User: The target is a DUF3426 domain-containing protein from a Myxococcales bacterium, possibly just one domain of it: MRRCYARERLVDQFPVFGEDGFSKVGGLGPDAFRITLYRDAELASAAVDTTEIPGSPGEYRLGFTPDAAGIWEVEIAYVAGRQVYAEQYEVIEPVVVGSSRPPGQG

The starting design is an 81-residue minibinder: MSEEELRREYEELKREFERAKREAEELLPDKSPKEYRYYKRRIDSLTESYESAKGLAEGLYVLQQAYKTLLWIVRRLRRRR

A model of the two together, with the target as the first chain:
Amino acid sequence: MRRCYARERLVDQFPVFGEDGFSKVGGLGPDAFRITLYRDAELASAAVDTTEIPGSPGEYRLGFTPDAAGIWEVEIAYVAGRQVYAEQYEVIEPVVVGSSRPPGQG
Amino acid sequence: MSEEELRREYEELKREFERAKREAEELLPDKSPKEYRYYKRRIDSLTESYESAKGLAEGLYVLQQAYKTLLWIVRRLRRRR
């Protein structure tokens, strides 16, 4: 599970494969995807963006900014609600000054 | 990858998915009503996603993603809370 910081933009990448399992489906705009976010098993309302990666047809970047610590989950559906990507992220608060002294470096 | 290799991998992974799904569904009744509704919906959505794939190659990819998510769900459900 990927660990991320709250209030930092989280970026991830996913492919969309065609029916042969090798070819990828390029040319999909944001309206091709239905994206659902959860935080700690509750629906979350962060905006999630998608962009096809230039030079890599059928590869897409997703991004959003989790606003709180917790276990965040993204589900991406393509065409008729079929899920094509799902991932989970452990979002933590950034280290708080004054009490976050590491036990030495080394 | 040949069609026969794809079919073999798909069927093997489907068996693993269904085994993990049974475990998750056995653990669900012990959870709060809110957790039950959430995880049940997630599990049903994962099942539908691979079952509605248009072909074997898409099916295998979606099943791989669904299985990864299902294993995470099982680990959360195994926690006593």

Where does it sit?

Model: Binder helices 2 and 3 lie against the target's strands, around Y38, E73, E75 and Q88, and reach loop residues including F17, E42 and R82. Every structure and effect on binding here is a computational prediction, not a measurement. Each mutant is built on, and compared with, the best design so far, the incumbent.

User: Binder Y38, on helix 2, packs against target Y38 and A41 and hydrogen-bonds to E73. Loop residue A53 has no steady contact. Does Y38M+A53H enhance binding?

Model: No, it reduces predicted binding, and the mutant has no reliable placement. Methionine cannot donate a hydrogen bond to target E73, a plausible cause, though A53H may contribute.

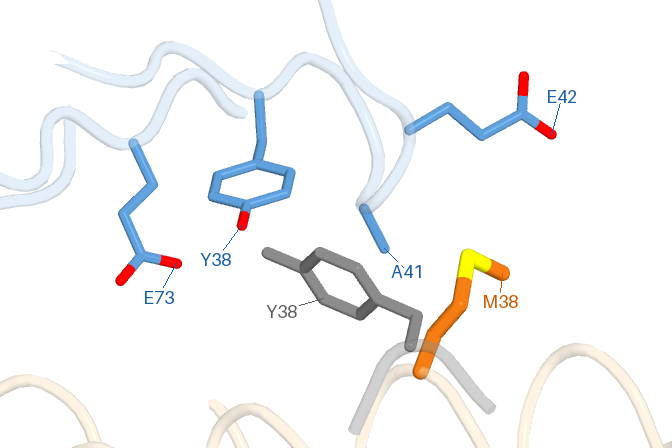
Binder Y38M near target Y38, A41 and E73, with the old side chain gray, the new one orange and target residues blue. The close-ups each come from a single predicted structure, whose polar contacts are dashed; the text goes by what most predictions agree on, which may be fewer bonds.

User: Binder A57, on helix 3, grazes target G21, while A53 makes no lasting contact. Does A53D+A57K bind more tightly or more loosely?

Model: More loosely, by prediction, with an uncertain binding mode. Both changes introduce charge, but no contacts show which is responsible.

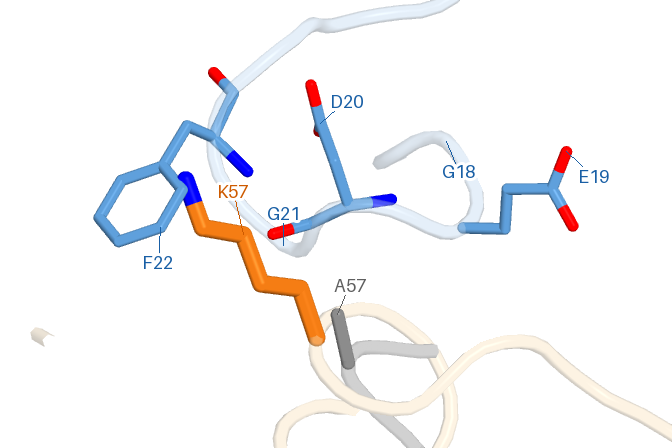
Binder A57K, overlaid on the incumbent's pose, near target E19, D20, G21 and F22.

User: Binder R42, on helix 2, forms salt bridges with target E73 and E75; Q65, on helix 3, brushes Y85 and A86. Explain what R42E+Q65S does.

Model: It impairs predicted binding, and no convincing complex emerges. A glutamate facing the target's glutamates probably turns attraction into repulsion, although Q65S is not tested separately.

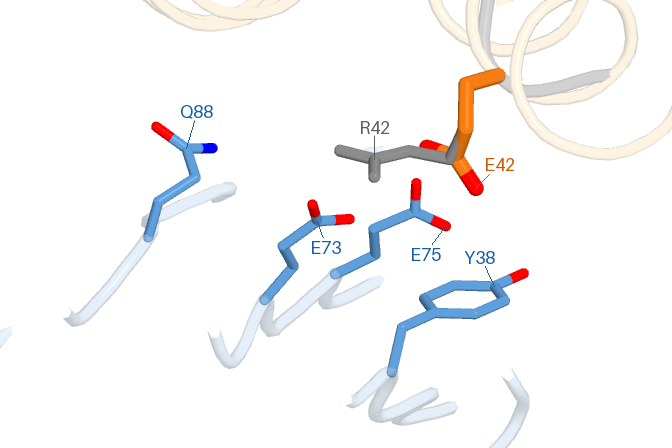
Binder R42E, overlaid on the incumbent's pose, near target E73, E75 and Q88.

User: On binder helix 3, Y61 rests on target P15 and F17, and V62 has no regular partner. Does Y61W+V62S enhance binding?

Model: No, predicted binding is about the same. The larger ring also reaches target Y85, and binder L56 meets F22, but the binder's S49 leaves target Q83 and its E58 loses a salt bridge to R82. Gains and losses may cancel.

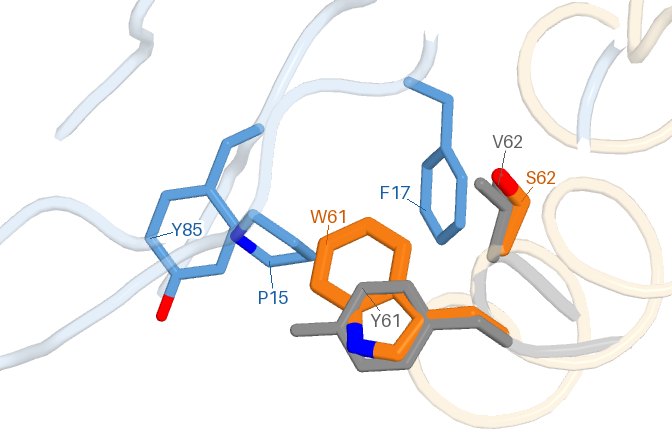
Binder Y61W+V62S with target P15, F17 and Y85.

User: Take that same tyrosine on target P15 and F17. Does Y61F bind more tightly or more loosely?

Model: Neither; it is expected to bind about as well. The ring keeps those partners and adds target Y85, which binder Q65 also packs against. The hydroxyl seems dispensable in this design.

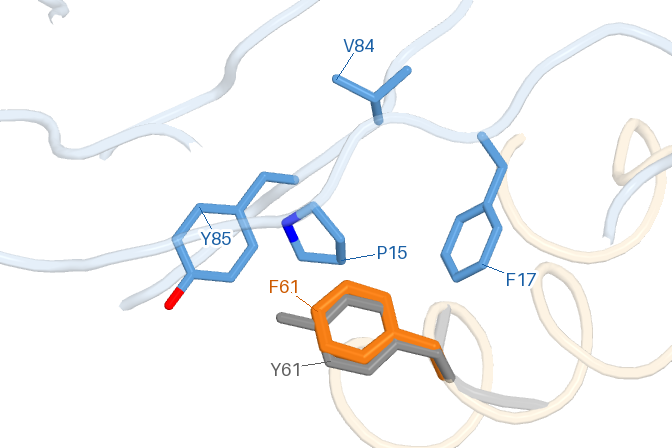
Binder Y61F with target P15, F17, V84 and Y85.

User: Binder S52, on helix 2, lies against target R82, and A57 just reaches G21. Explain what S52W+A57Y does.

Model: It leaves predicted binding essentially unchanged. W52 stays on target R82, Y57 meets F22, and binder S49 engages V84. However, the binder's E58 loses target R82 and its W72 loses M1, so the added bulk seems merely to trade contacts.

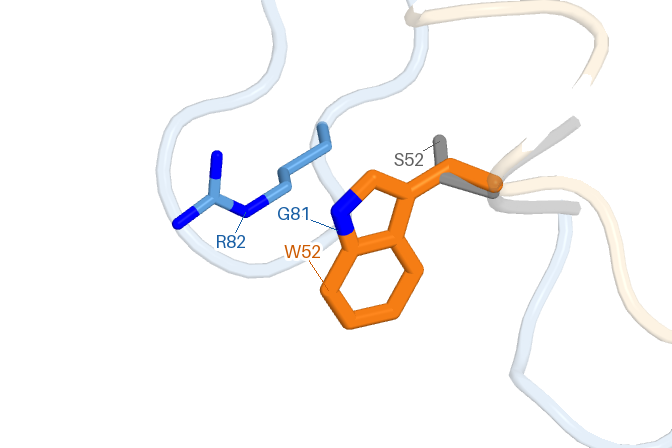
Binder S52W beside target G81 and R82.

User: Binder L46, on helix 2, skims target Q83, while Y61 sits on P15 and F17. Does L46N+Y61W enhance binding?

Model: No, computed binding is roughly unaltered. N46 grazes target Q88 and W61 spreads onto F14 and Y85, but binder S49, E58 and W72 each give up a contact. Again, a bigger ring brings no evident net gain.

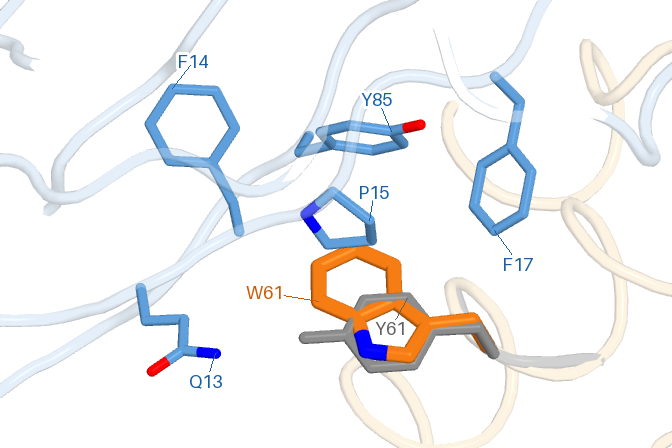
Binder Y61W with target F14, P15, F17 and Y85.

User: Binder Y38 touches target Y38 and A41 and hydrogen-bonds to E73; L56, early in helix 3, has no steady contact. Does Y38H+L56P bind more tightly or more loosely?

Model: Far more tightly, the prediction says, so it becomes the incumbent. H38 keeps the tyrosine's contacts, hydrogen bond included, and also packs against target E73. P56 stays off the target. The smaller ring may fit more snugly, and proline may steady the start of the helix, but the credit cannot be divided.

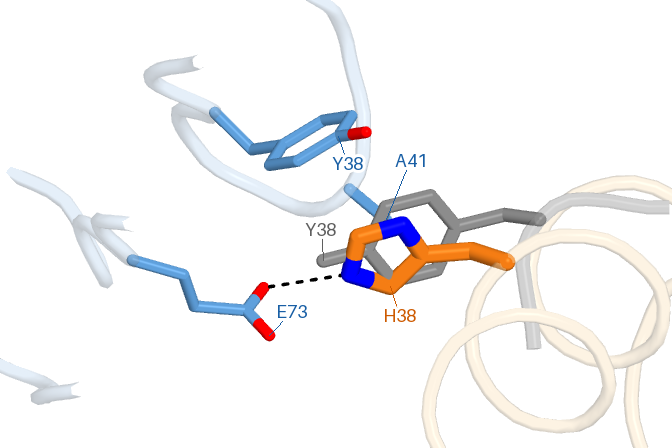
Binder Y38H with target Y38, A41 and E73.

User: Binder H38 now nestles against target Y38, A41 and E73, hydrogen-bonding to the last. Explain what H38F does.

Model: It greatly impairs predicted binding and leaves the pose in doubt. Tyrosine and histidine can donate a hydrogen bond to target E73, whereas phenylalanine and methionine cannot, which suggests this position needs a donor as well as packing.

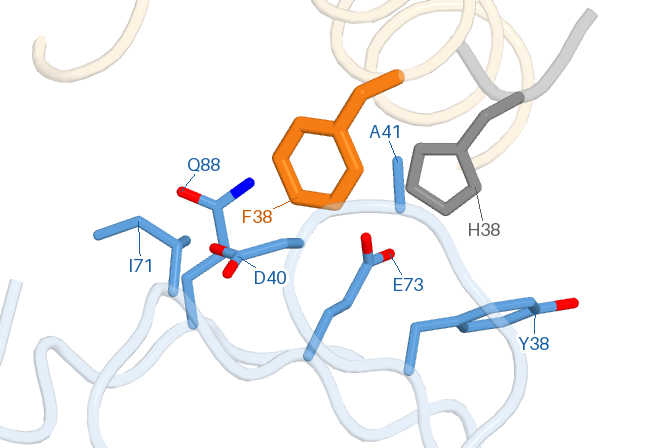
Binder H38F near target Y38, D40, A41 and E73.

User: Binder S45, on helix 2, has no consistent target contact. Does S45L enhance binding?

Model: Yes, it enhances predicted binding and is carried forward. Leucine packs against target E75 and V84, probably filling space that serine leaves empty. Binder R42 and S49 also gain hydrogen bonds to the target backbone, at E87 and V84 respectively, and binder P56 meets F22.

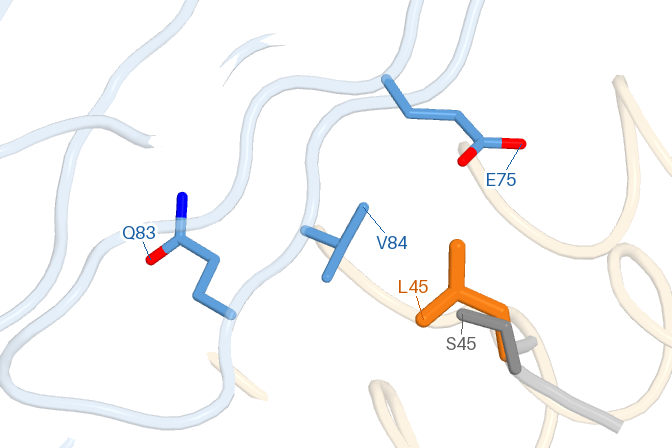
Binder S45L with target E75, Q83 and V84.

User: In this incumbent, T69 on binder helix 3 hydrogen-bonds to the backbone of target A86 and touches Q88. Does T69I bind more tightly or more loosely?

Model: Much more loosely, as modelled. Isoleucine packs on target A86 and Q88 but lacks the hydroxyl. Binder L45 loses its packing and S49 its backbone hydrogen bond, although E58 regains target R82. The threonine may hold the helices in register with the strand.

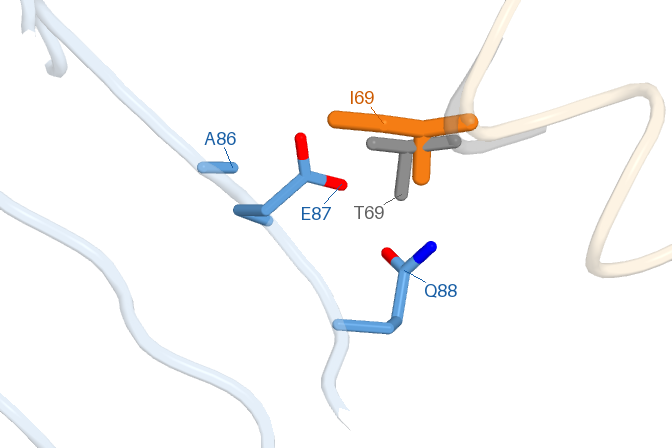
Binder T69I with target A86, E87 and Q88.

User: On binder helix 2, Y39 brushes target E73, while R42 bridges E73 and E75 and hydrogen-bonds to the E87 backbone. Explain what Y39M+R42H does.

Model: It severely impairs predicted binding, with no dependable docking. Histidine is shorter than arginine and mostly neutral, so it probably cannot span those partners. Y39M may add to the loss.

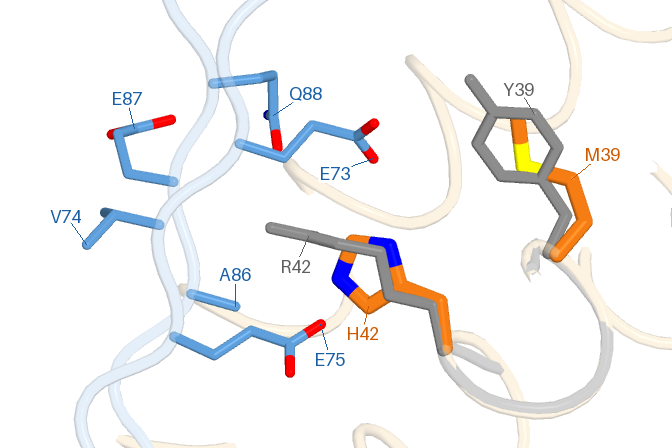
Binder Y39M+R42H, overlaid on the incumbent's pose, near target E73, E75 and E87.

User: Binder R42 holds those same partners, and loop residue K54 lies against target E19. Does R42P+K54M enhance binding?

Model: No, predicted binding falls sharply, and the placement is unresolved. Proline removes the charge and may kink helix 2. Every mutant replacing R42 fares worse, which points to the arginine, though each carries a second change.

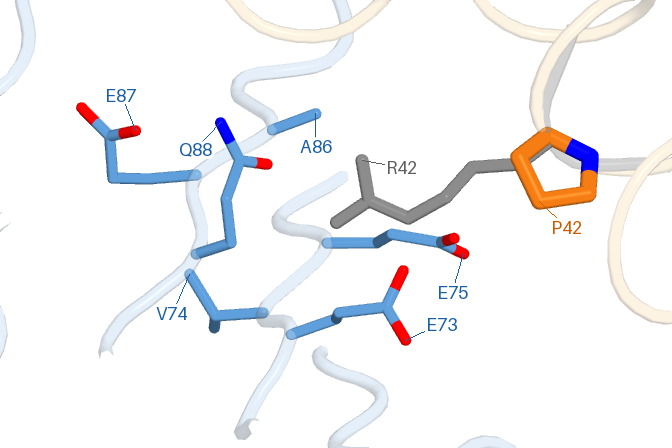
Binder R42P, overlaid on the incumbent's pose, near target E73, E75 and E87.

User: Binder S52 still touches target R82. Does S52E bind more tightly or more loosely?

Model: More loosely, according to the prediction. Glutamate packs on target R82 without forming a salt bridge, while binder S49 and T69 lose their hydrogen bonds to the backbone of target V84 and A86. A small shift along the strand may be the cost.

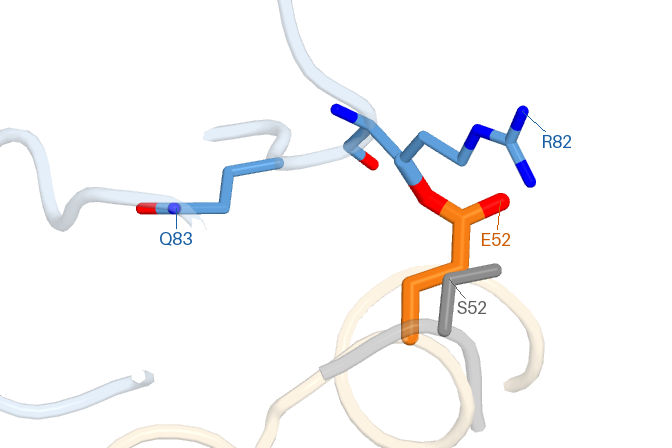
Binder S52E beside target R82 and Q83.

User: Binder E3, on helix 1, touches target F22. E58, on helix 3, packs on F17 and G21, with a backbone hydrogen bond to G21. Explain what E3D+E58M does.

Model: It impairs predicted binding. M58 keeps those contacts and adds target Q83, but the shorter D3 loses F22 and binder K54 leaves E19. The lost contacts may outweigh the new one; neither change is isolated.

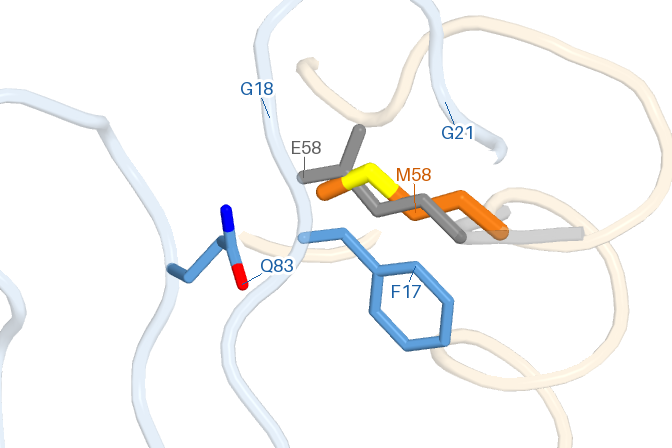
Binder E58M with target F17, G21 and Q83.

User: Binder R41, on helix 2, packs on and hydrogen-bonds to target Y38 and forms a salt bridge with E75. Binder K54 touches target E19. Does R41W+K54R enhance binding?

Model: No, it greatly reduces predicted binding, and no trustworthy pose remains. K54R preserves charge, so the likelier cause is bulky, neutral tryptophan replacing a partner of target E75.

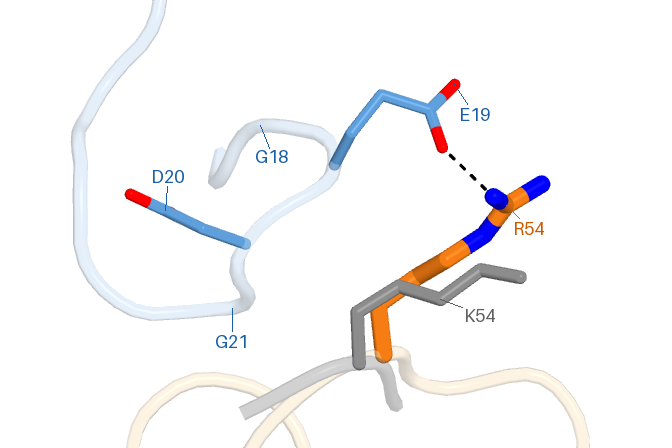
Binder K54R, overlaid on the incumbent's pose, near target E19, D20 and G21.

User: Binder A57 packs on target F22 and shares a backbone hydrogen bond with G21; V62 grazes Q83. Does A57F+V62A bind more tightly or more loosely?

Model: More tightly, by prediction, making it the incumbent. Yet F57 only skims target D20 and G21, and A62 has no steady contact. Binder Y39 gains packing on target E73, and E58 shifts from F17 to E19 and D20, while binder K54 and P56 lose contacts. None of this clearly explains the gain.

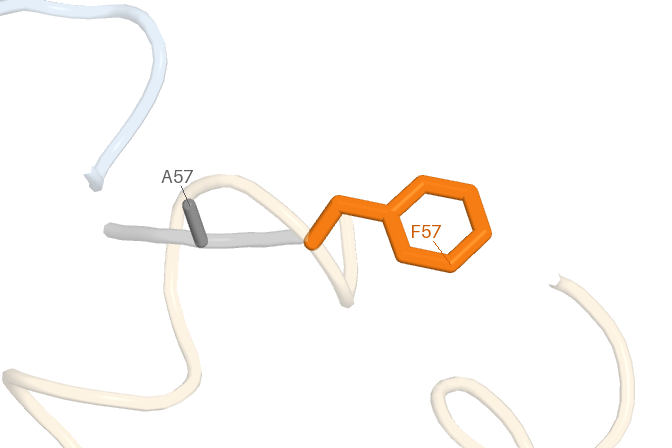
Binder A57F, with no target residue close enough to be drawn.

User: Binder S49, on helix 2, packs on target V84 and hydrogen-bonds to its backbone. Explain what S49N does.

Model: It leaves expected binding about the same, so serine stays. Asparagine keeps both interactions amid some reshuffling elsewhere, suggesting that either small polar side chain can serve this strand.

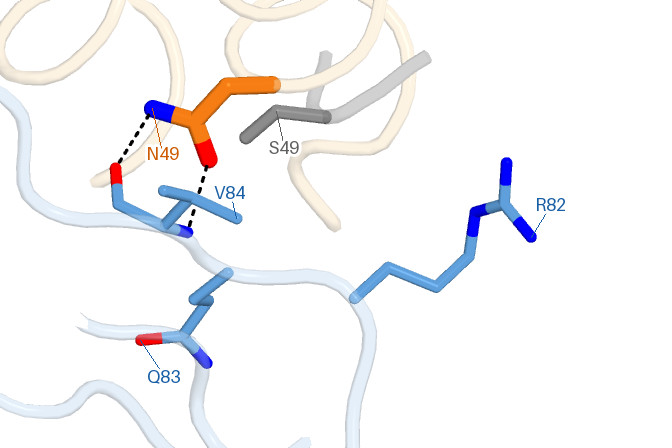
Binder S49N with target R82, Q83 and V84.

User: Binder Y61 still rests on target P15 and F17. Does Y61F enhance binding in this incumbent?

Model: No, it reduces predicted binding. The ring keeps its partners, but binder Y39 loses its packing on target E73, and E58 moves from E19 and D20 back to F17 and G21. The same change is neutral in the starting design, so its effect seems to depend on context; the ring's own contacts do not explain it.

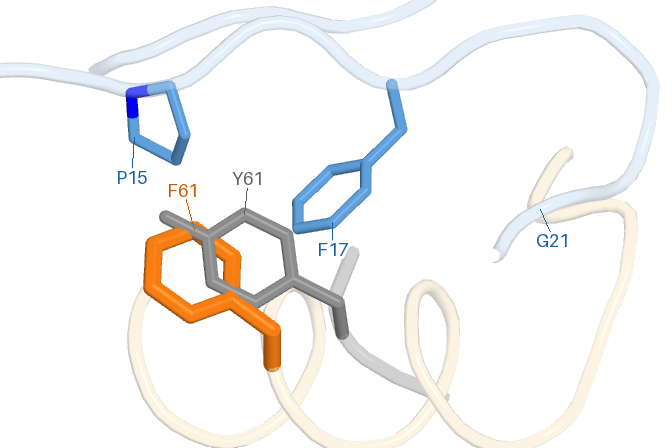
Binder Y61F with target P15, F17 and G21.

User: Which design comes out best?

Model: The one carrying Y38H+S45L+L56P+A57F+V62A, with a confidently modelled interface and far better predicted binding than the start: MSEEELRREYEELKREFERAKREAEELLPDKSPKEYRHYKRRIDLLTESYESAKGPFEGLYALQQAYKTLLWIVRRLRRRR

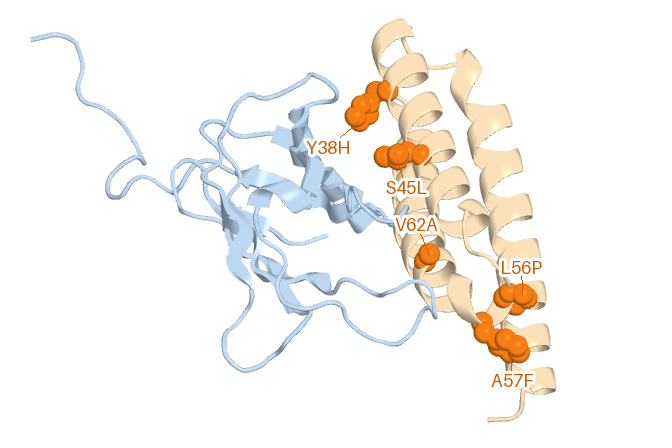
The final complex, target pale blue and binder pale orange, with side chains that differ from the start as orange spheres.

User: What does this target want from a binder?

Model: The predictions favor meeting the target's acidic E73 and E75 with a hydrogen-bonding ring at binder position 38, histidine in the best design, and arginines at 41 and 42. Along the target's V84 to Q88 stretch, they favor leucine at binder 45, with serine or asparagine at 49 and threonine at 69 bonding to the backbone.

Binder 61 suits an aromatic ring over target P15 and F17, tyrosine in the final setting. Binder K34 and K68 pair with target E42 and E87, and W72 covers I71, E73 and Q88, though these positions go untested. P56, F57 and A62 arrive in paired changes, so their individual worth is unknown.

The predictions argue against phenylalanine at binder 38, isoleucine at 69, glutamate at 52 and, less directly, replacing either arginine. Extra bulk that sacrifices those polar anchors is unlikely to pay.